User: What surface does this nanobody cover on its target, a bacterial glycosyltransferase family 2 protein?
Target sequence: MEIISVIIPAYNEEDRIGATINSLNKIKEVGEILVINDGSRDKTGEIAAEYGVKVINLPKNRGKAGAVMEGVMRAKNDLVAVVDADLGDI
Starting nanobody: QVQLVESGGGLVQAGGSLRLSCAASGSTSSIKSMGWYRQAPGKERELVAAIRVRVGITYYADSVKGRFTISRDNAKNTVYLQMNSLKPEDTAVYYCAAGLRFSPILYWGQGTQVTVSS

Modelled complex:
Amino acid sequence: MEIISVIIPAYNEEDRIGATINSLNKIKEVGEILVINDGSRDKTGEIAAEYGVKVINLPKNRGKAGAVMEGVMRAKNDLVAVVDADLGDI
Amino acid sequence: QVQLVESGGGLVQAGGSLRLSCAASGSTSSIKSMGWYRQAPGKERELVAAIRVRVGITYYADSVKGRFTISRDNAKNTVYLQMNSLKPEDTAVYYCAAGLRFSPILYWGQGTQVTVSS
Repeated sequence: MEIISVIIPAYNEEDRIGATINSLNKIKEVGEILVINDGSRDKTGEIAAEYGVKVINLPKNRGKAGAVMEGVMRAKNDLVAVVDADLGDI
Repeated sequence: QVQLVESGGGLVQAGGSLRLSCAASGSTSSIKSMGWYRQAPGKERELVAAIRVRVGITYYADSVKGRFTISRDNAKNTVYLQMNSLKPEDTAVYYCAAGLRFSPILYWGQGTQVTVSS
């Protein structure tokens, strides 16, 4: 059932990252949430870690594509999804 | 324990090509991903290409997309990086890396120097 690794590339999303993680935690198929903290200057990485998910802290901003690639290297499940750190209207 | 051995680095003129190889040995059944990082003098190590070994899906940094190709020998635990249209900006030590199923820690090779002269 936990067959999906979700990669969340995040840069300066301290206000939104928590809500995003909470939304993903409701999905039973999600077996891993991996936040790639892309050199944020705010508390994005600290807040993500407080939710108990894996956080990879990059030393400087690599851009969304670079952050996604770091997540791809570390994702444990074959199915990988990319979800932005912010919550939009759906 | 996984061991990674790179080969294929060297000196090449701008516009030229090189092919890097990375052979994995040891407990290779745990490998989920392999990739190539590079580190130029004074710069941070950056991931340029990655492959998910079981499903074969590949990923590239924008700076190398269209010029570099990562591939895997399906008979061996070996990945390759074909580097075409090389630029002086590609000069770096290139490191093979492996991601394992049960750890967020990457395993690293020793690196191979690639130098592109103008």

Model: It covers a target helix bearing Met69, Glu70, Val72, Met73 and Arg74, the following loop through Asp78, and another loop around Lys60. Numbering is sequential along each chain, without an antibody scheme. All structures and binding effects here are computed predictions, not measurements.

User: What happens with binder substitutions alanine 50 to tryptophan and valine 55 to asparagine?

Model: In CDR2, Ala50 rests on target Met73 and Val55 on target Asp78. Computed binding goes down sharply, leaving no reliable pose. Tryptophan may crowd the helix, though the two effects cannot be separated.

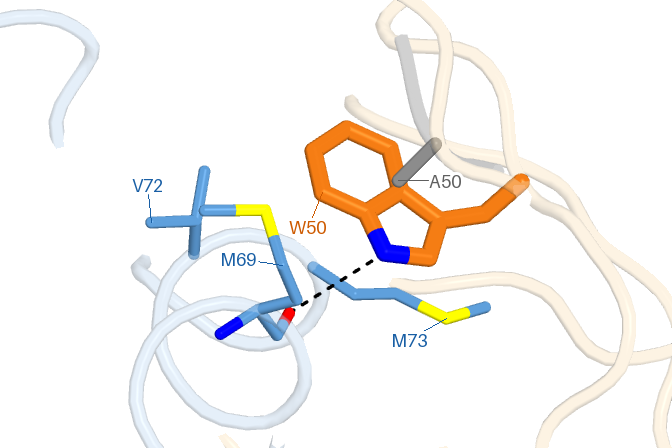
Alanine 50 to tryptophan near target Met73, with the old side chain gray, the new orange and target residues blue. Each close-up shows one of several predicted models, with close polar atoms joined by dashes; the text goes by what most predictions agree on, which may be fewer bonds.

User: What about arginine 52 to lysine with glycine 99 to serine?

Model: Arg52, in CDR2, hydrogen-bonds to the target backbone at Val72, Ala75 and Asn77, while Gly99, in CDR3, grazes Met73. The variant is predicted to bind worse. Ser99 gains a bond to Met73's backbone, but Lys52 misses Val72, and binder Arg54 loses its salt bridge to target Asp78. Lysine's single amine probably cannot span as many carbonyls as arginine's broad guanidinium group.

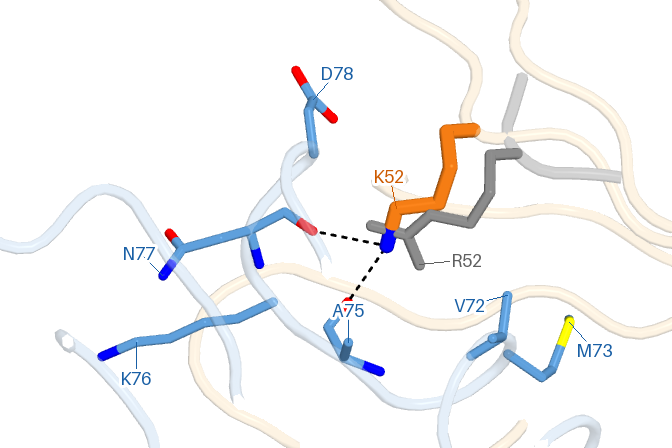
Arginine 52 to lysine beside target Val72, Ala75 and Asn77.

User: And arginine 52 to leucine with leucine 106 to valine?

Model: Arg52 also packs against target Val72 and Ala75, and CDR3's Leu106 against Arg74. The predicted effect is strongly negative, with no dependable placement. Leucine's side chain cannot donate hydrogen bonds, and the shorter valine may compound the loss.

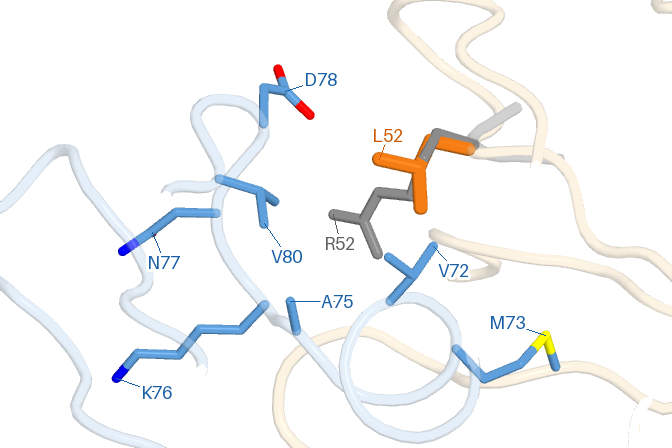
Arginine 52 to leucine near target Val72 and Ala75, overlaid on the earlier pose.

User: How about serine 33 to histidine and arginine 101 to histidine?

Model: Ser33, in CDR1, sits against target Met73 and bonds to its backbone; CDR3's Arg101 has no lasting contact. Computed binding goes far down, and the pose becomes uncertain. A ring may not fit where the small serine sits.

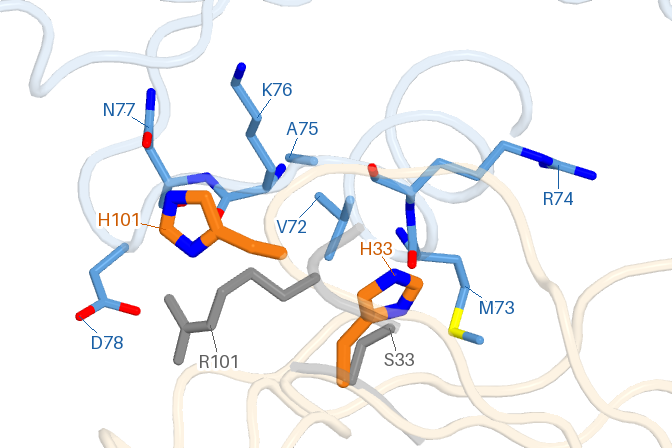
Serine 33 and arginine 101, each to histidine, with target Met73 and Lys76, overlaid on the earlier pose.

User: Arginine 52 to proline with valine 55 to histidine?

Model: These residues touch the target's helix end and Asp78, respectively. The variant is predicted to bind much worse, and no convincing complex emerges. Proline offers no hydrogen-bond donor and may distort CDR2.

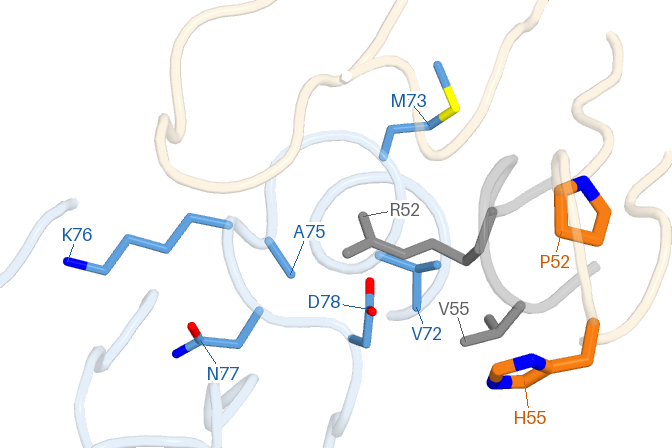
Arginine 52 to proline and valine 55 to histidine near target Ala75 and Asp78.

User: What do arginine 54 to valine and alanine 98 to proline do?

Model: CDR2's Arg54 pairs with target Asp78, and Ala98 brushes Met73. The predicted effect is large and negative, with no settled pose. Valine cannot form that salt bridge, and proline could bend the base of CDR3.

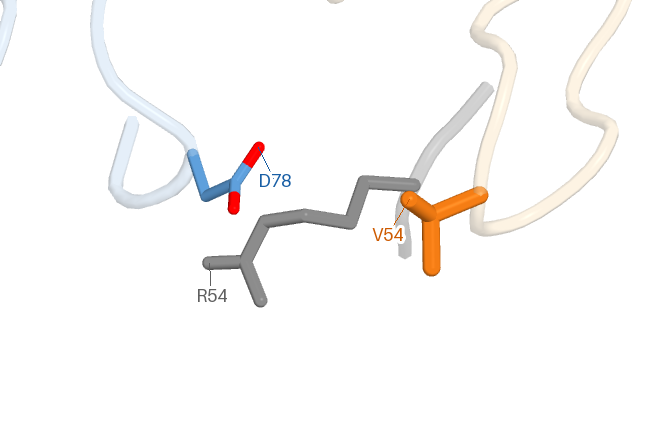
Arginine 54 to valine beside target Asp78.

User: And proline 104 to phenylalanine with leucine 106 to isoleucine?

Model: Both CDR3 residues meet target Arg74, Pro104 only faintly. Computed binding stays about level, so neither substitution is kept. Phe104 packs against target Leu34 and Lys54 and bonds through its backbone to Arg74, while Ile106 touches Met73 and Arg74. Binder Glu44 leaves target Pro59, but the contacts do not clearly explain the lack of gain.

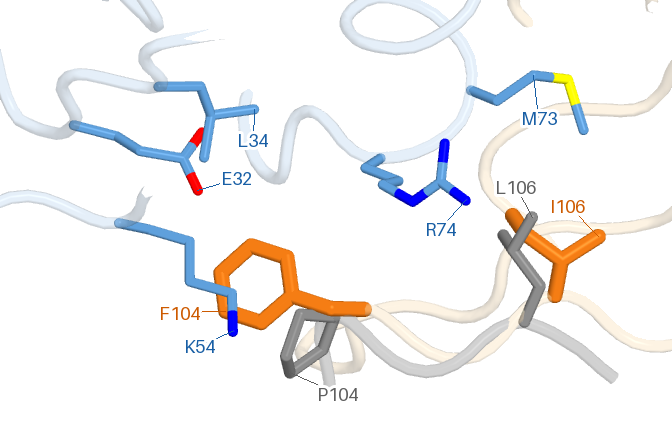
Proline 104 to phenylalanine and leucine 106 to isoleucine near target Leu34, Lys54 and Arg74.

User: Serine 33 to valine with arginine 52 to phenylalanine?

Model: Both original side chains bond to the target backbone around the helix end. Computed binding goes down steeply, with no trustworthy pose. Two hydrophobic replacements probably leave those carbonyls without partners.

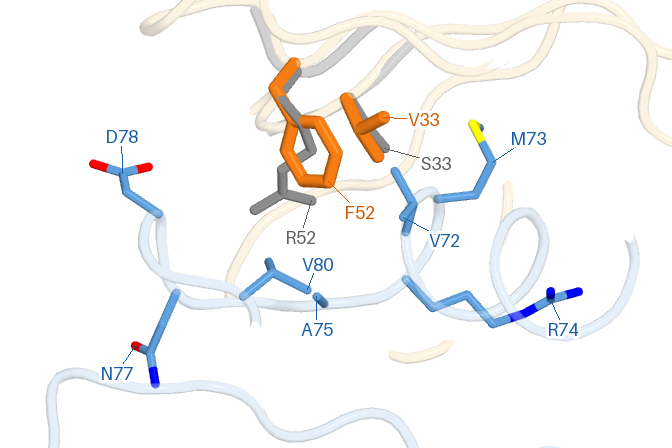
Serine 33 to valine and arginine 52 to phenylalanine near target Val72 and Met73, overlaid on the earlier pose.

User: How do arginine 52 to glutamine and alanine 97 to methionine fare?

Model: Arg52 holds the target's helix end, while Ala97, at CDR3's base, skims Met73. This variant is predicted to bind far worse and lacks a clear pose. Glutamine can donate hydrogen bonds but is shorter and uncharged, and methionine may add crowding.

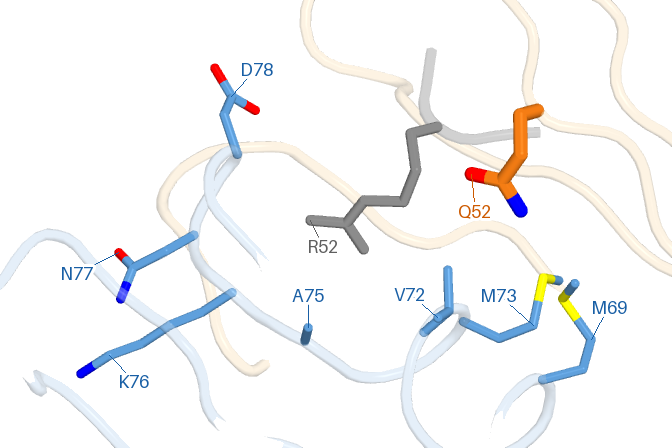
Arginine 52 to glutamine near target Val72, Ala75 and Asn77.

User: What about glycine 35 to serine with leucine 106 to isoleucine?

Model: CDR1's Gly35 lightly touches target Met73, and Leu106 lies against Arg74. The predicted effect is heavily negative, and the placement is unreliable. Ile106 is tolerated alongside Phe104, so suspicion falls on Ser35, which may lack room.

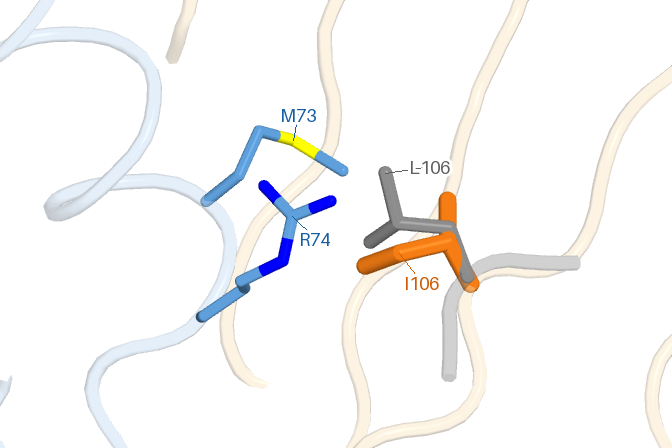
Leucine 106 to isoleucine beside target Met73 and Arg74.

User: And methionine 34 to valine with arginine 52 to methionine?

Model: CDR1's Met34 has only a glancing contact with target Met73, whereas Arg52 grips the nearby backbone. Computed binding goes down. Val34 remains peripheral, Met52 merely packs against target Val72, and binder Ser33 loses Met73. New bonds from binder Lys32 to the target backbone and a salt bridge from binder Glu46 to target Arg62 apparently do not compensate.

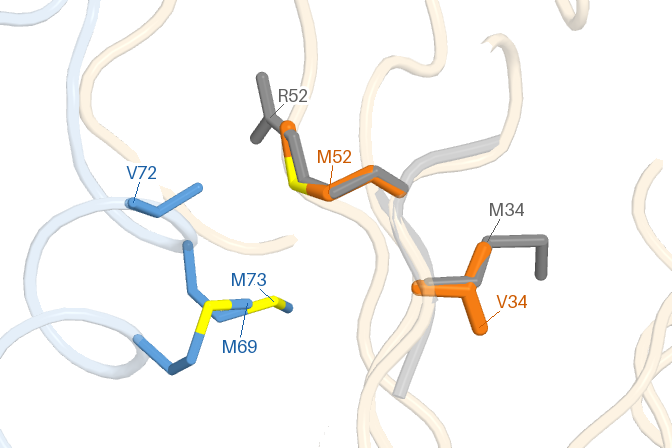
Arginine 52 to methionine and methionine 34 to valine near target Val72 and Met73, with the old binder overlaid on the new pose.

User: Arginine 54 to asparagine with arginine 101 to lysine?

Model: Arg54 forms the salt bridge to target Asp78, and Arg101 has no stable partner. The predicted effect is roughly neutral, so the starting nanobody remains the best design so far. Asn54 hydrogen-bonds to Asp78, and Lys101 grazes target Lys76. A neutral donor may therefore suffice at position 54.

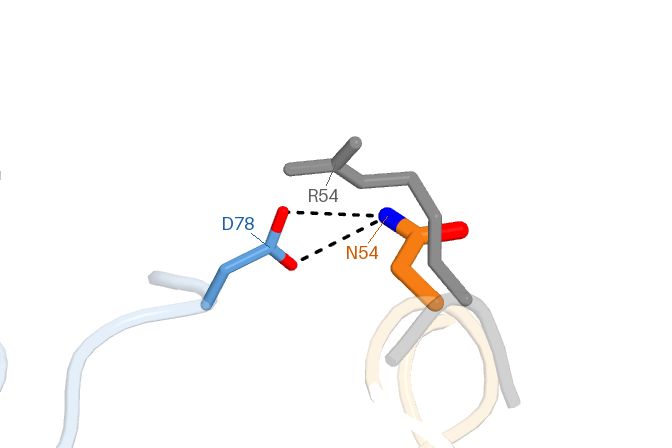
Arginine 54 to asparagine beside target Asp78.

User: What about valine 55 to threonine with proline 104 to glutamate?

Model: Val55 rests on target Asp78, and Pro104 brushes Arg74. Computed binding goes up, and both substitutions carry forward. Thr55 hardly meets Asp78, while Glu104 forms a salt bridge with Lys54 on a target strand. That charge pairing is a plausible reason, although neither substitution is tested alone.

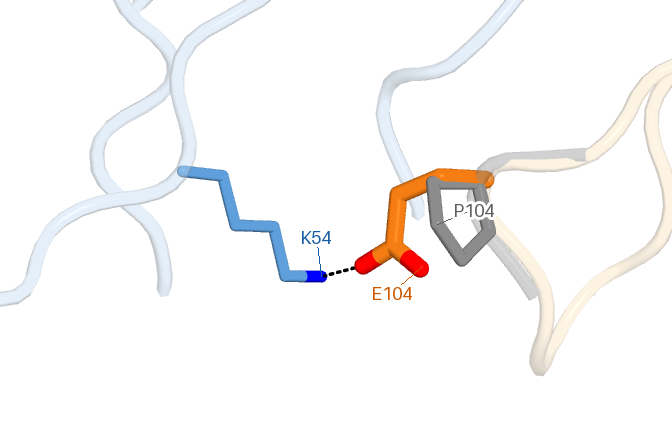
Proline 104 to glutamate beside target Lys54.

User: And serine 33 to arginine with tyrosine 59 to histidine?

Model: Ser33 bonds to target Met73, and CDR2's Tyr59 covers Met69 and Val72. Against the best design so far, the variant is predicted to bind much worse, without a credible pose. Arginine may be too bulky, and histidine offers less hydrophobic cover.

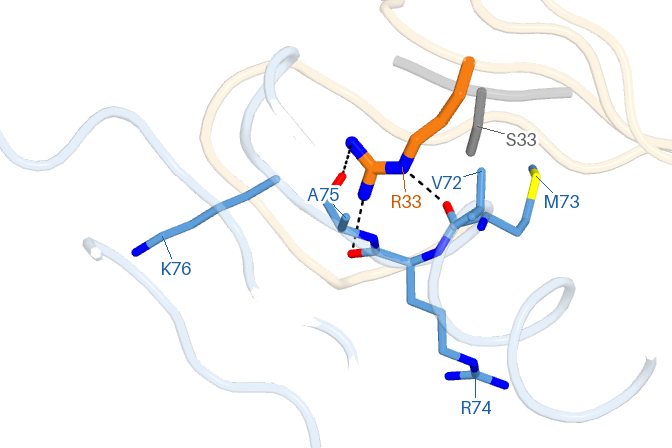
Serine 33 to arginine near target Met73.

User: Lysine 32 to asparagine with leucine 100 to glycine?

Model: CDR1's Lys32 now bonds to the target backbone at Arg74 and Ala75 and lies against Lys76; CDR3's Leu100 has no consistent contact. The predicted effect is positive, making this the best design so far. Asn32 bonds to Lys76's backbone, Gly100 just reaches that residue, and binder Ser103 gains packing and a backbone bond with Arg74. Removing a positive charge near basic target residues may help, as may a more flexible CDR3.

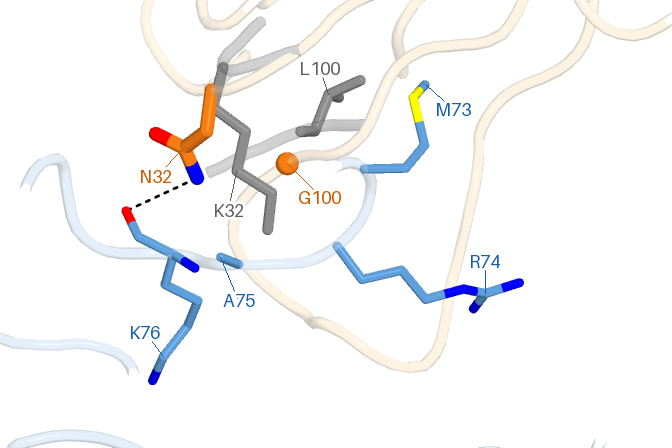
Lysine 32 to asparagine and leucine 100 to glycine near target Arg74 and Lys76.

User: How about asparagine 32 to serine with threonine 55 to glycine?

Model: Asn32 holds target Lys76, while Thr55 skims Asp78. Computed binding goes down. Ser32 bonds to target Ala75's backbone instead, and Gly55 has no regular contact. Binder Glu104 now touches target Arg74, but Ser103 loses its packing and backbone bond there, which may account for the decline.

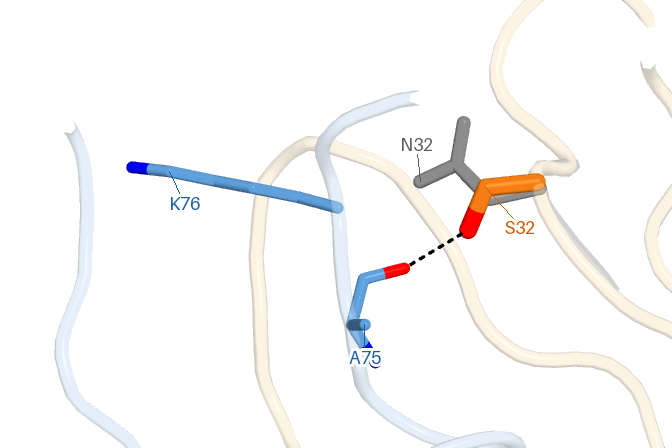
Asparagine 32 to serine near target Ala75 and Lys76.

User: And arginine 52 to isoleucine with serine 103 to aspartate?

Model: Arg52 retains its backbone bonds, while CDR3's Ser103 bonds to target Glu32 and Arg74 and packs against Leu34. The variant is predicted to bind worse. Ile52 packs against target Val72, Asp78 and Val80 without hydrogen bonds, though binder Asn32 and Ser33 gain some nearby. Asp103 loses steady contact, perhaps repelled by target Glu32.

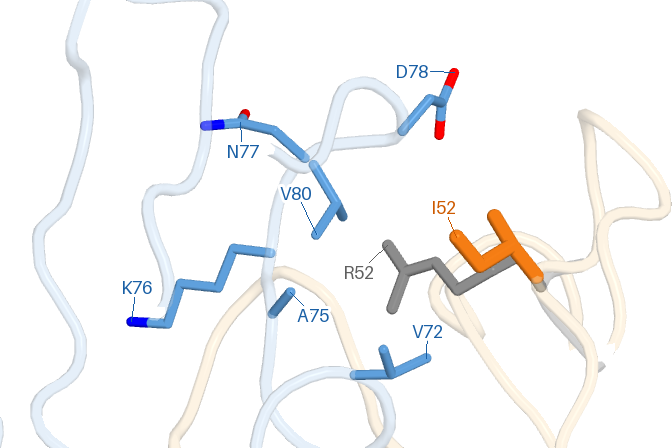
Arginine 52 to isoleucine near target Val72, Asp78 and Val80.

User: Which design is best overall, and what does this target want?

Model: The best carries lysine 32 to asparagine, valine 55 to threonine, leucine 100 to glycine and proline 104 to glutamate. It is predicted to bind far better than the start, with a confidently modelled interface.
Final nanobody: QVQLVESGGGLVQAGGSLRLSCAASGSTSSINSMGWYRQAPGKERELVAAIRVRTGITYYADSVKGRFTISRDNAKNTVYLQMNSLKPEDTAVYYCAAGGRFSEILYWGQGTQVTVSS

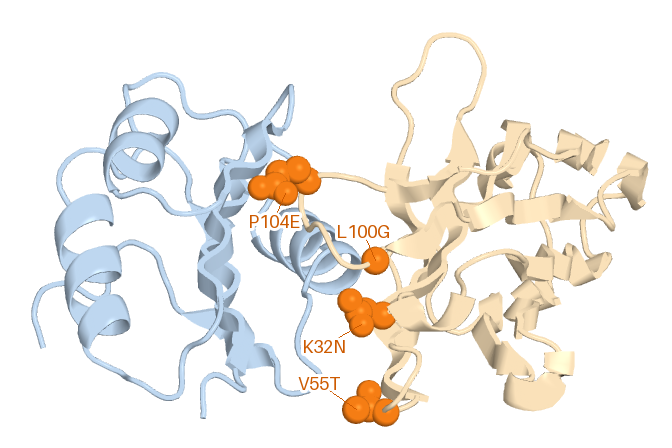
The final complex, with the target pale blue, the binder pale orange and substituted side chains as orange spheres.

The predictions favor binder Arg52 bonding to the target backbone at the helix end, since every variant replacing it fares worse, though always with a second substitution. They favor a small hydroxyl at binder position 33 and hydrophobic cover from Leu47, Tyr59 and Leu106 over target Met69, Val72 and Met73, with binder Tyr37 bonding to target Glu70.

At the edges, they favor binder Asn32 by target Lys76, a donor at binder position 54 for target Asp78, and binder Ser103 between target Glu32 and Arg74. Binder Glu104 suits target Lys54, although the final model shows packing there without the salt bridge. The predictions argue against extra bulk at binder positions 33, 35 and 50, prolines at 52 or 98, an acid at 103, and trading hydrogen bonds to the target backbone for hydrophobic packing.